User: The target is the MD-2-related lipid-recognition domain-containing protein from Sophophora: MKYLLWISLLFIGESHGYVRLTNLKCESYDKSFVVFPECRLKVLGRGIIGANIHVKLLKLPINRMVVRFITYRKLNGYHPFLFNVSEEHCRVLRYPNRLRVFYYFYTAFMPFSNINHTCPYNDDIYIRNCTLDDRMFAKVPLPKGSYKLTLEMDDGVVNWISIINIHFEIDVD

The starting binder is a nanobody: EVQLVESGGGLVQTGDSLRLSCAASGSISNALLMAWFRQAPGKQRELVARVFILGSPEYADFAKVRFTISRDTAKQTVYLQMSSLRPEDTAVYYCAVGLEERRYWGQGTQVTVSS

Computed backbone of the complex, before any changes:
Amino acid sequence: MKYLLWISLLFIGESHGYVRLTNLKCESYDKSFVVFPECRLKVLGRGIIGANIHVKLLKLPINRMVVRFITYRKLNGYHPFLFNVSEEHCRVLRYPNRLRVFYYFYTAFMPFSNINHTCPYNDDIYIRNCTLDDRMFAKVPLPKGSYKLTLEMDDGVVNWISIINIHFEIDVD
Amino acid sequence: EVQLVESGGGLVQTGDSLRLSCAASGSISNALLMAWFRQAPGKQRELVARVFILGSPEYADFAKVRFTISRDTAKQTVYLQMSSLRPEDTAVYYCAVGLEERRYWGQGTQVTVSS
Repeated sequence: MKYLLWISLLFIGESHGYVRLTNLKCESYDKSFVVFPECRLKVLGRGIIGANIHVKLLKLPINRMVVRFITYRKLNGYHPFLFNVSEEHCRVLRYPNRLRVFYYFYTAFMPFSNINHTCPYNDDIYIRNCTLDDRMFAKVPLPKGSYKLTLEMDDGVVNWISIINIHFEIDVD
Repeated sequence: EVQLVESGGGLVQTGDSLRLSCAASGSISNALLMAWFRQAPGKQRELVARVFILGSPEYADFAKVRFTISRDTAKQTVYLQMSSLRPEDTAVYYCAVGLEERRYWGQGTQVTVSS
């Protein structure tokens, strides 16, 4: 594992920091709409931590949901840092835009999830053994340090629905 | 823990203006979200206005022209300026703040608009 990662970095010609997940918290503000039967980190192997999230959707089908990503950097407490980007999630795959940071945040989760299709959504959303790496930040590298990524979900009209907070470190080691 | 206290509600006439205030007992400078909601008798609570950290204010359709959300971070206070009030604006107005994983609510302030 370790040697393969270093070989890959050498062939790419650029040194990349590691992203290590350190905490995961999910909260629903409208339990008639969404609940989180699973929201936890799992040790997948030595030094590898994956996020496991079950988003149980109670108001199906989902035709509209705004997803917002906000990043914070931990200094003396968490302070907003650099990104507050949002998109209506049905538009991400229908109108892909590789020039927007939102696209790279959203697609970082796709390989570990069932969000790889256009709307409507007629079933729960699952994220399984999700690991993050520095490709999520390929367009805008972050300095080494401790961070929080907030995913906020709402219906774009009436109410904020839920948040997921992912704490991570961009590594120093 | 943060406590939120709304003030500025009352009985007014159609067409009047009113400014609601929401004072926080602690720092809300890094709150994810600050919002105003309202709940009329027999109806579900509905969003009036909100602002995400680093974001611009967002409004419900009925509020876009007539209401303005603002904040004073030095005073840890959120405001809702309401103008051209109508009887259908009669409701209890609630301030809400999202901080970390928690959502905090005030106790509400009654706004009554008579014809």

Where does it sit?

Expert: It lies across target strands bearing nonpolar I70 and I163 and charged K25, R68, E152 and D154, and reaches loops at Y29 and V158. All structures and outcomes here are computed predictions, untested by experiment. Numbering is sequential along each chain, with no antibody scheme. Each step alters the template, meaning the best design so far.

User: What does L to F at position 32 do?

Expert: Binder L32, in CDR1, rests against target I70, T150 and I163. The change is predicted to weaken binding, so leucine stays. The variant has no reliable placement, but the ring may be too bulky for this patch.

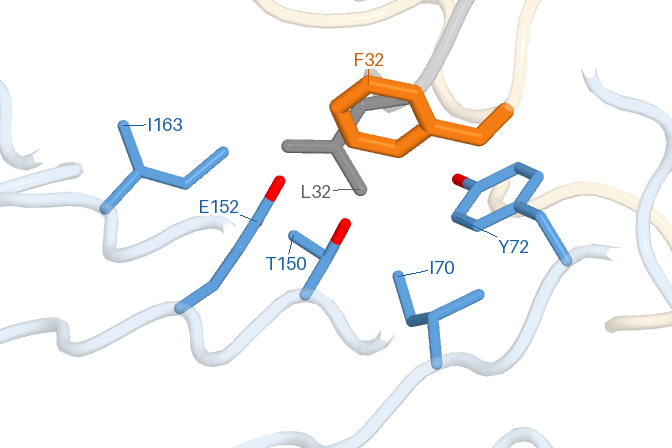
L to F at position 32, with the old side chain gray, the new one orange, and target residues including I70, T150 and I163 blue. In every panel, a dashed line is a polar contact in that particular model; the discussion ignores those that don't recur across predictions.

User: And N to G at position 30?

Expert: Binder N30, also in CDR1, hydrogen-bonds to target H79 and the backbone of Y78. The modelled interaction gets much weaker, and the template stands. No clear binding mode emerges. Glycine cannot make side-chain hydrogen bonds and may also loosen the loop.

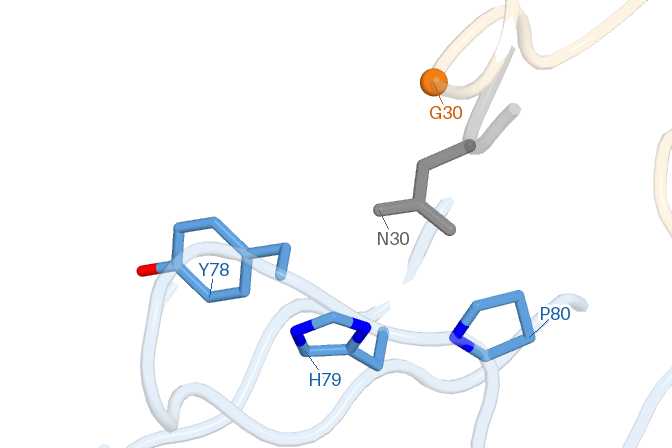
N to G at position 30, beside target Y78, H79 and P80.

User: What about L to I at position 33 with L to Y at position 54?

Expert: L33 in CDR1 touches target W160, and L54 in CDR2 touches target P80. This variant is predicted to bind far worse and is dropped. Its contacts are uncertain. Either new shape could disturb the nonpolar fit, and this step cannot separate them.

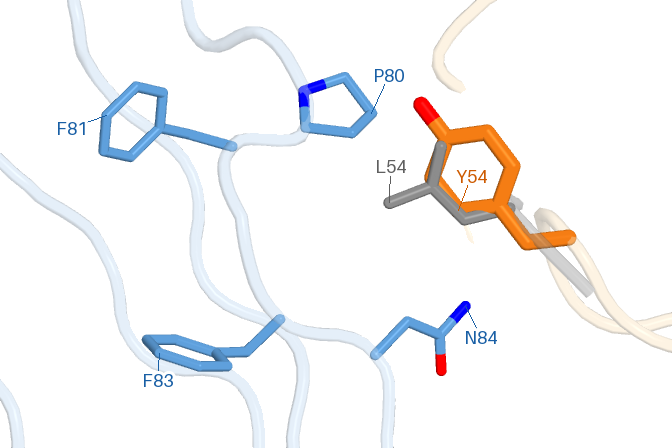
L to Y at position 54, near target P80, F81, F83 and N84.

User: And L to A at position 33 alone?

Expert: This shortens the leucine lying against target W160. It is predicted to weaken binding greatly, so L33 remains. The complex is not reliably placed, but alanine is plausibly too short to reach the tryptophan or support the binder's loop.

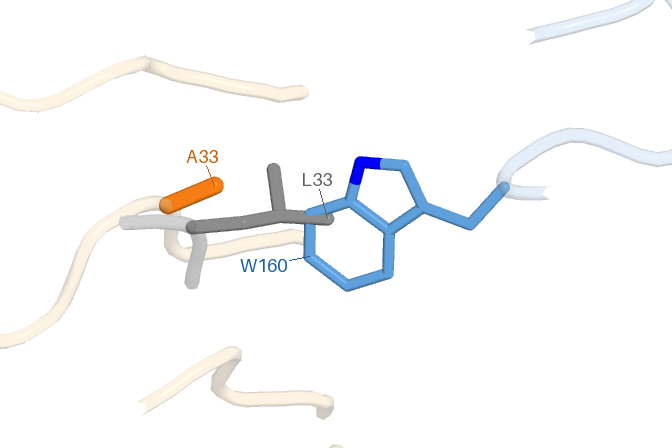
L to A at position 33, beside target W160.

User: What happens with I to L at position 53 and G to Y at position 55?

Expert: In CDR2, I53 nestles against target I70 and P80, and its backbone hydrogen-bonds to target N84, which binder G55 only grazes. The modelled interaction gets far weaker, and neither change is kept. With no dependable structure, altered branching and crowding by tyrosine both remain possible causes.

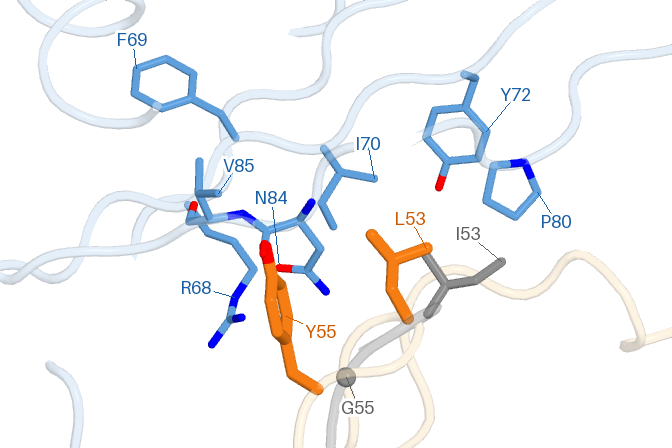
I to L at position 53 and G to Y at position 55, overlaid on the template's pose near target I70, P80 and N84.

User: How about G to I at position 98?

Expert: G98, in CDR3, makes no lasting contact with the target. The change is predicted to strengthen binding and enters the template. I98 lies against target Y29, and covering that aromatic ring probably outweighs the packing lost elsewhere, between binder L32 and target I70 and between binder E101 and target N165.

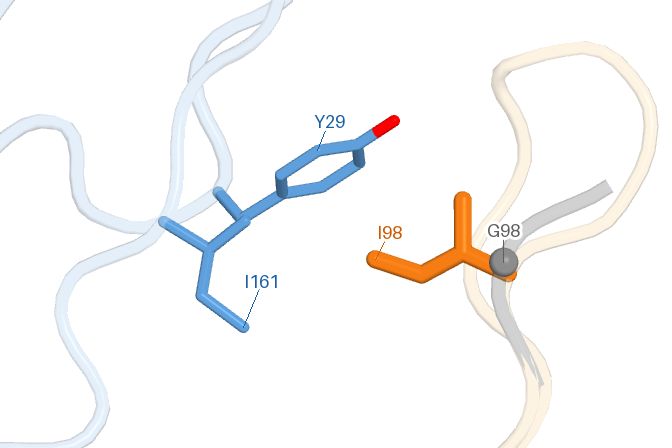
G to I at position 98, near target Y29 and I161.

User: And R to K at position 102?

Expert: R102, in CDR3, only brushes target Y29. Predicted binding is about the same, so the template keeps arginine. Lysine makes equally slight contact, which may be why exchanging positive side chains matters little in this step.

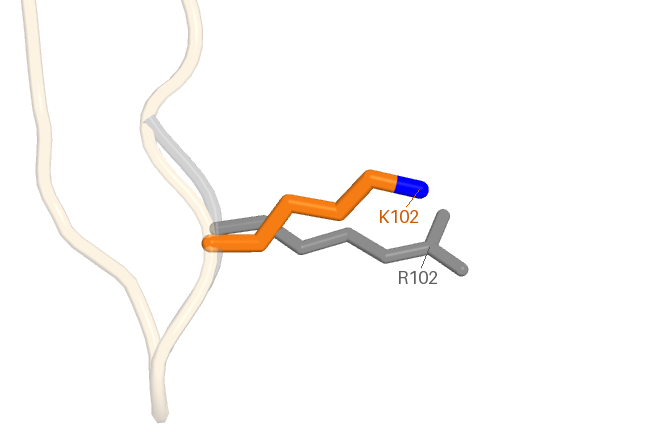
R to K at position 102, with no target residue close enough to draw.

User: What does L to Y at position 32 do?

Expert: Binder L32 now touches target T150 and I163. With tyrosine, the design is predicted to bind much worse and is set aside. As with phenylalanine, its placement is uncertain, suggesting that aromatic rings fit poorly here.

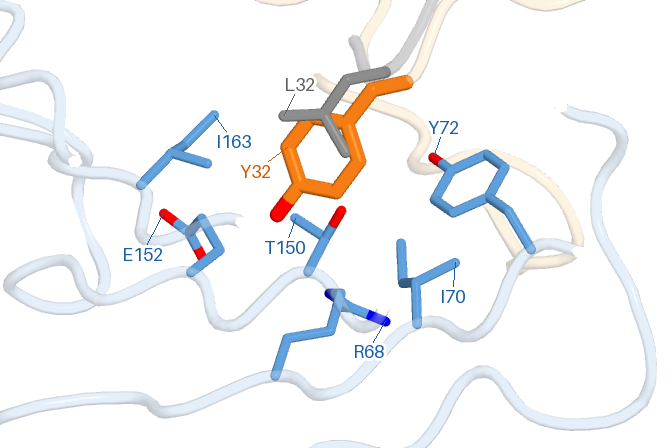
L to Y at position 32, near target I70, T150 and I163.

User: And F to Y at position 52?

Expert: F52, in CDR2, leans on target R68 and E152. The modelled interaction is essentially unchanged, and phenylalanine stays. Y52 keeps those contacts, touches target I70 and hydrogen-bonds to target E152 and D154, while binder L32 trades target I163 for I70. The new bonds may only repay the cost of stripping water from these polar groups.

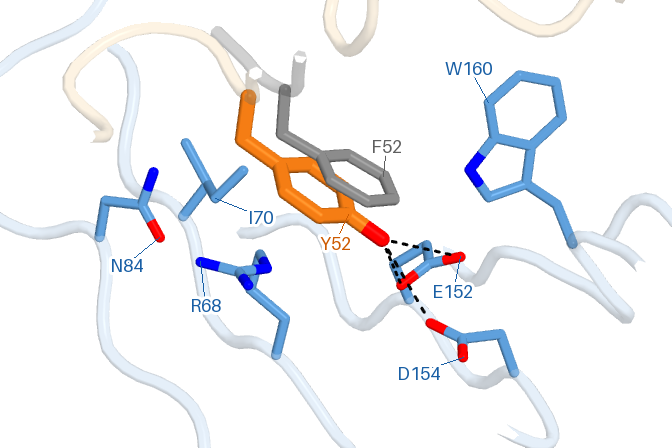
F to Y at position 52, among target R68, I70, E152 and D154.

User: What about M to T at position 34 with A to N at position 35?

Expert: Neither CDR1 residue steadily touches the target. Together the changes are predicted to strengthen binding, and both join the template. T34 and N35 make no steady contact either, but binder R103 gains a salt bridge to target D30. An indirect shift in the loops is plausible, though neither change can be credited alone.

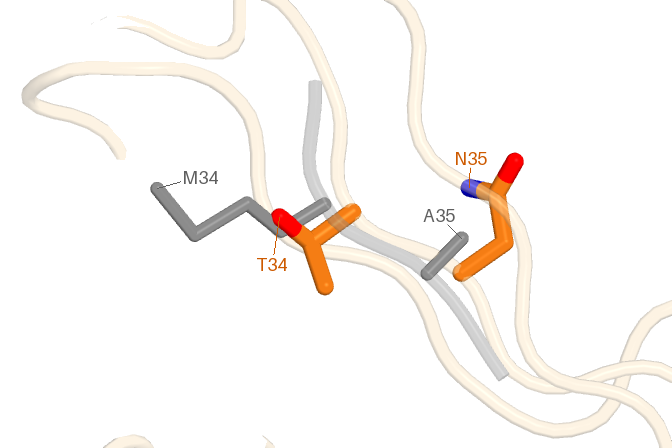
M to T at position 34 and A to N at position 35, with no target residue close enough to draw.

User: On this template, what does L to Y at position 32 do?

Expert: Binder L32 still rests on target T150 and I163. Again the modelled interaction gets much weaker, and leucine stays. No convincing complex forms, so the nearby changes apparently make no room for the ring.

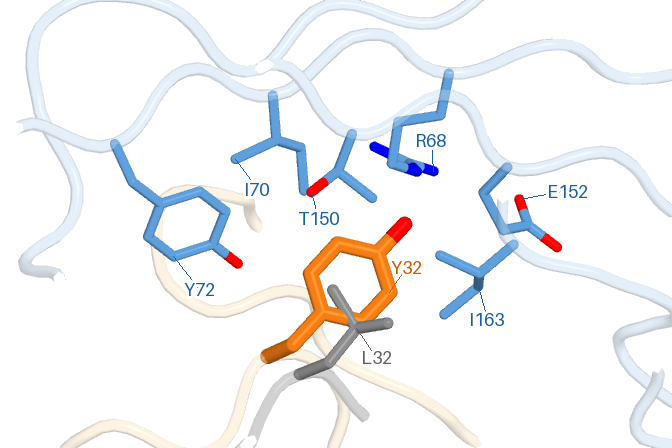
L to Y at position 32, with target Y72, T150, E152 and I163.

User: And I to S at position 98?

Expert: Binder I98 sits against target Y29. Serine is predicted to weaken binding sharply and is not adopted. Its contacts cannot be read reliably. Losing the nonpolar contact probably matters, but glycine lacks it too, so a poorly accommodated hydroxyl may add to the cost.

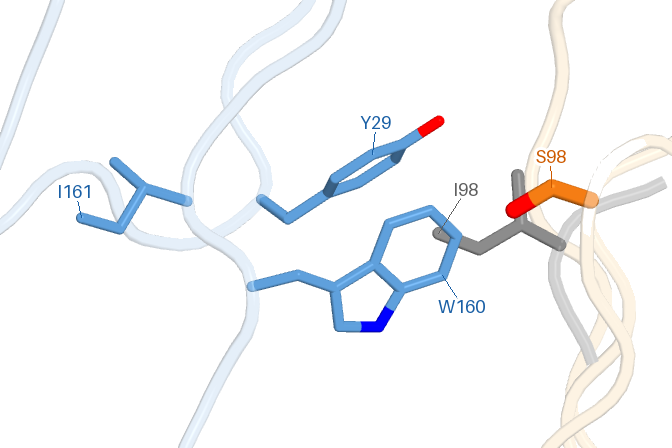
I to S at position 98, near target Y29, W160 and I161.

User: How about F to Y at position 52 with E to Y at position 101?

Expert: Here binder F52 touches target R68, E152 and I161. E101, in CDR3, forms a salt bridge with target K25 and hydrogen-bonds to target N165 and, through its backbone, to target Y29. The variant is predicted to bind far worse, leaving the template as it is. Its placement is unresolved. Since Y52 alone is neutral on an earlier template, losing the glutamate is the likelier cause, though that change is not isolated.

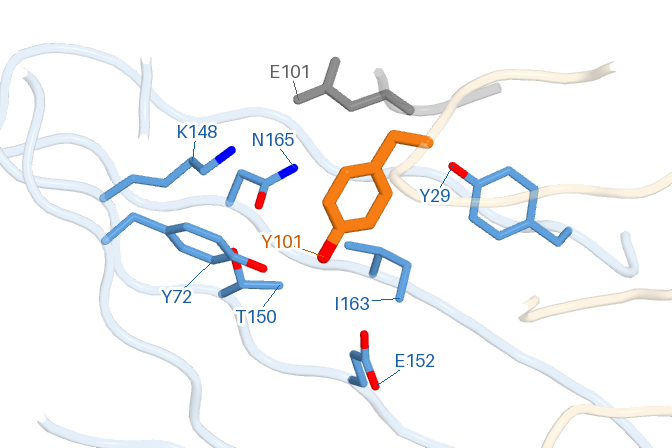
E to Y at position 101, near target Y29, K148 and N165.

User: And R to F at position 103?

Expert: R103, in CDR3, lies against target Y29, hydrogen-bonds to its backbone and pairs with target D30. The modelled interaction gets far weaker, so arginine remains. There is no trustworthy pose, but phenylalanine's inability to supply that charge or hydrogen bond is a likely reason.

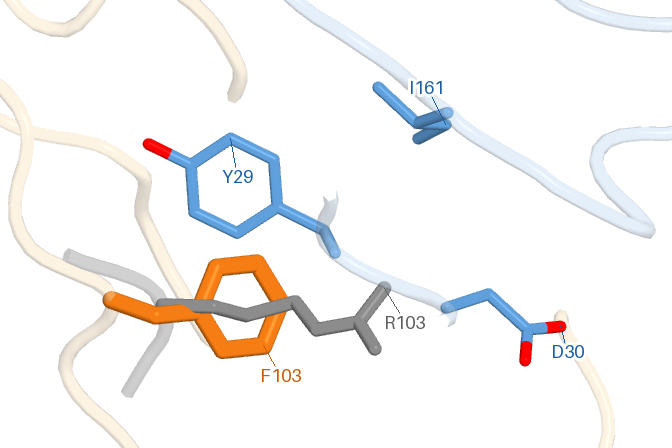
R to F at position 103, near target Y29, D30 and I161.

User: On this template, what does R to K at position 102 do?

Expert: Binder R102 still only skims target Y29. This time the design is predicted to bind better, and lysine is carried forward. K102 is just as peripheral, so the contacts explain neither the gain nor the difference from the earlier step.

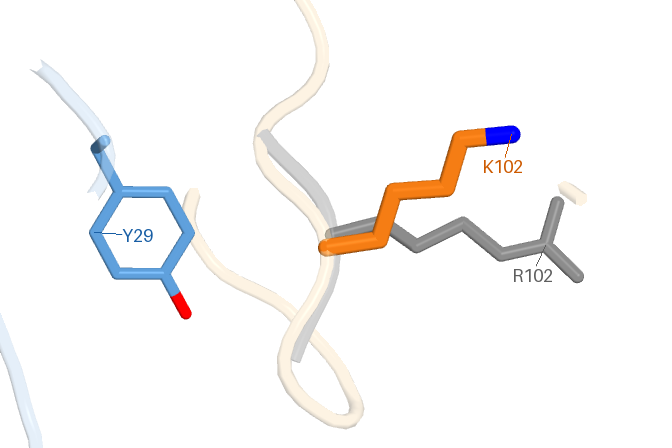
R to K at position 102, beside target Y29.

User: Which design is best overall?

Expert: The one carrying T34, N35, I98 and K102, which is predicted to bind far better than the start and has a confidently modelled interface: EVQLVESGGGLVQTGDSLRLSCAASGSISNALLTNWFRQAPGKQRELVARVFILGSPEYADFAKVRFTISRDTAKQTVYLQMSSLRPEDTAVYYCAVILEEKRYWGQGTQVTVSS

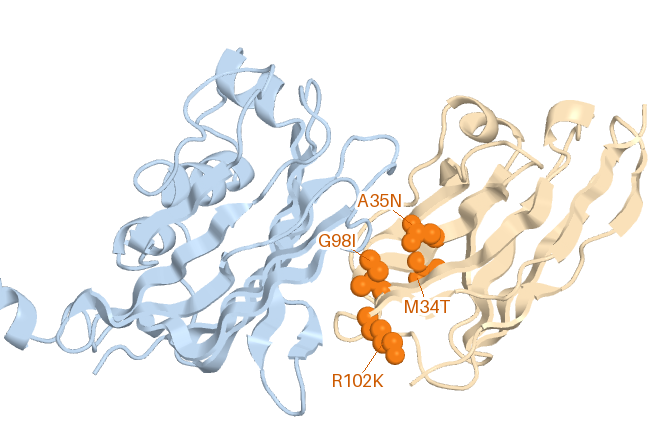
The whole final complex, with the target pale blue, the binder pale orange and side chains that differ from the start as orange spheres.

User: What does this target want from a binder?

Expert: In CDR3, the predictions favor nonpolar I98 against target Y29, flanked by complementary charges: E101 for target K25, and R103 for target D30 and the Y29 backbone.

Across the strands they favor aliphatic side chains, with binder L32 on target T150 and I163, binder I53 on target I70, Y72 and P80, and binder L54 also on P80. Binder position 52 accepts phenylalanine or tyrosine against target R68 and E152.

Binder R45, R50 and E58 pair with target D30, D154 and R68 respectively, and framework F37 and L47 cover target V158, although no step tests these. Binder T34 with N35, and K102 alongside them, are favored without substantial direct contact.

In the binder, the predictions argue against aromatic rings at 32 and 103, serine at 98 and probably tyrosine at 101. They also disfavor trimming N30 to glycine or L33 to alanine, even though neither is among the final design's main contacts.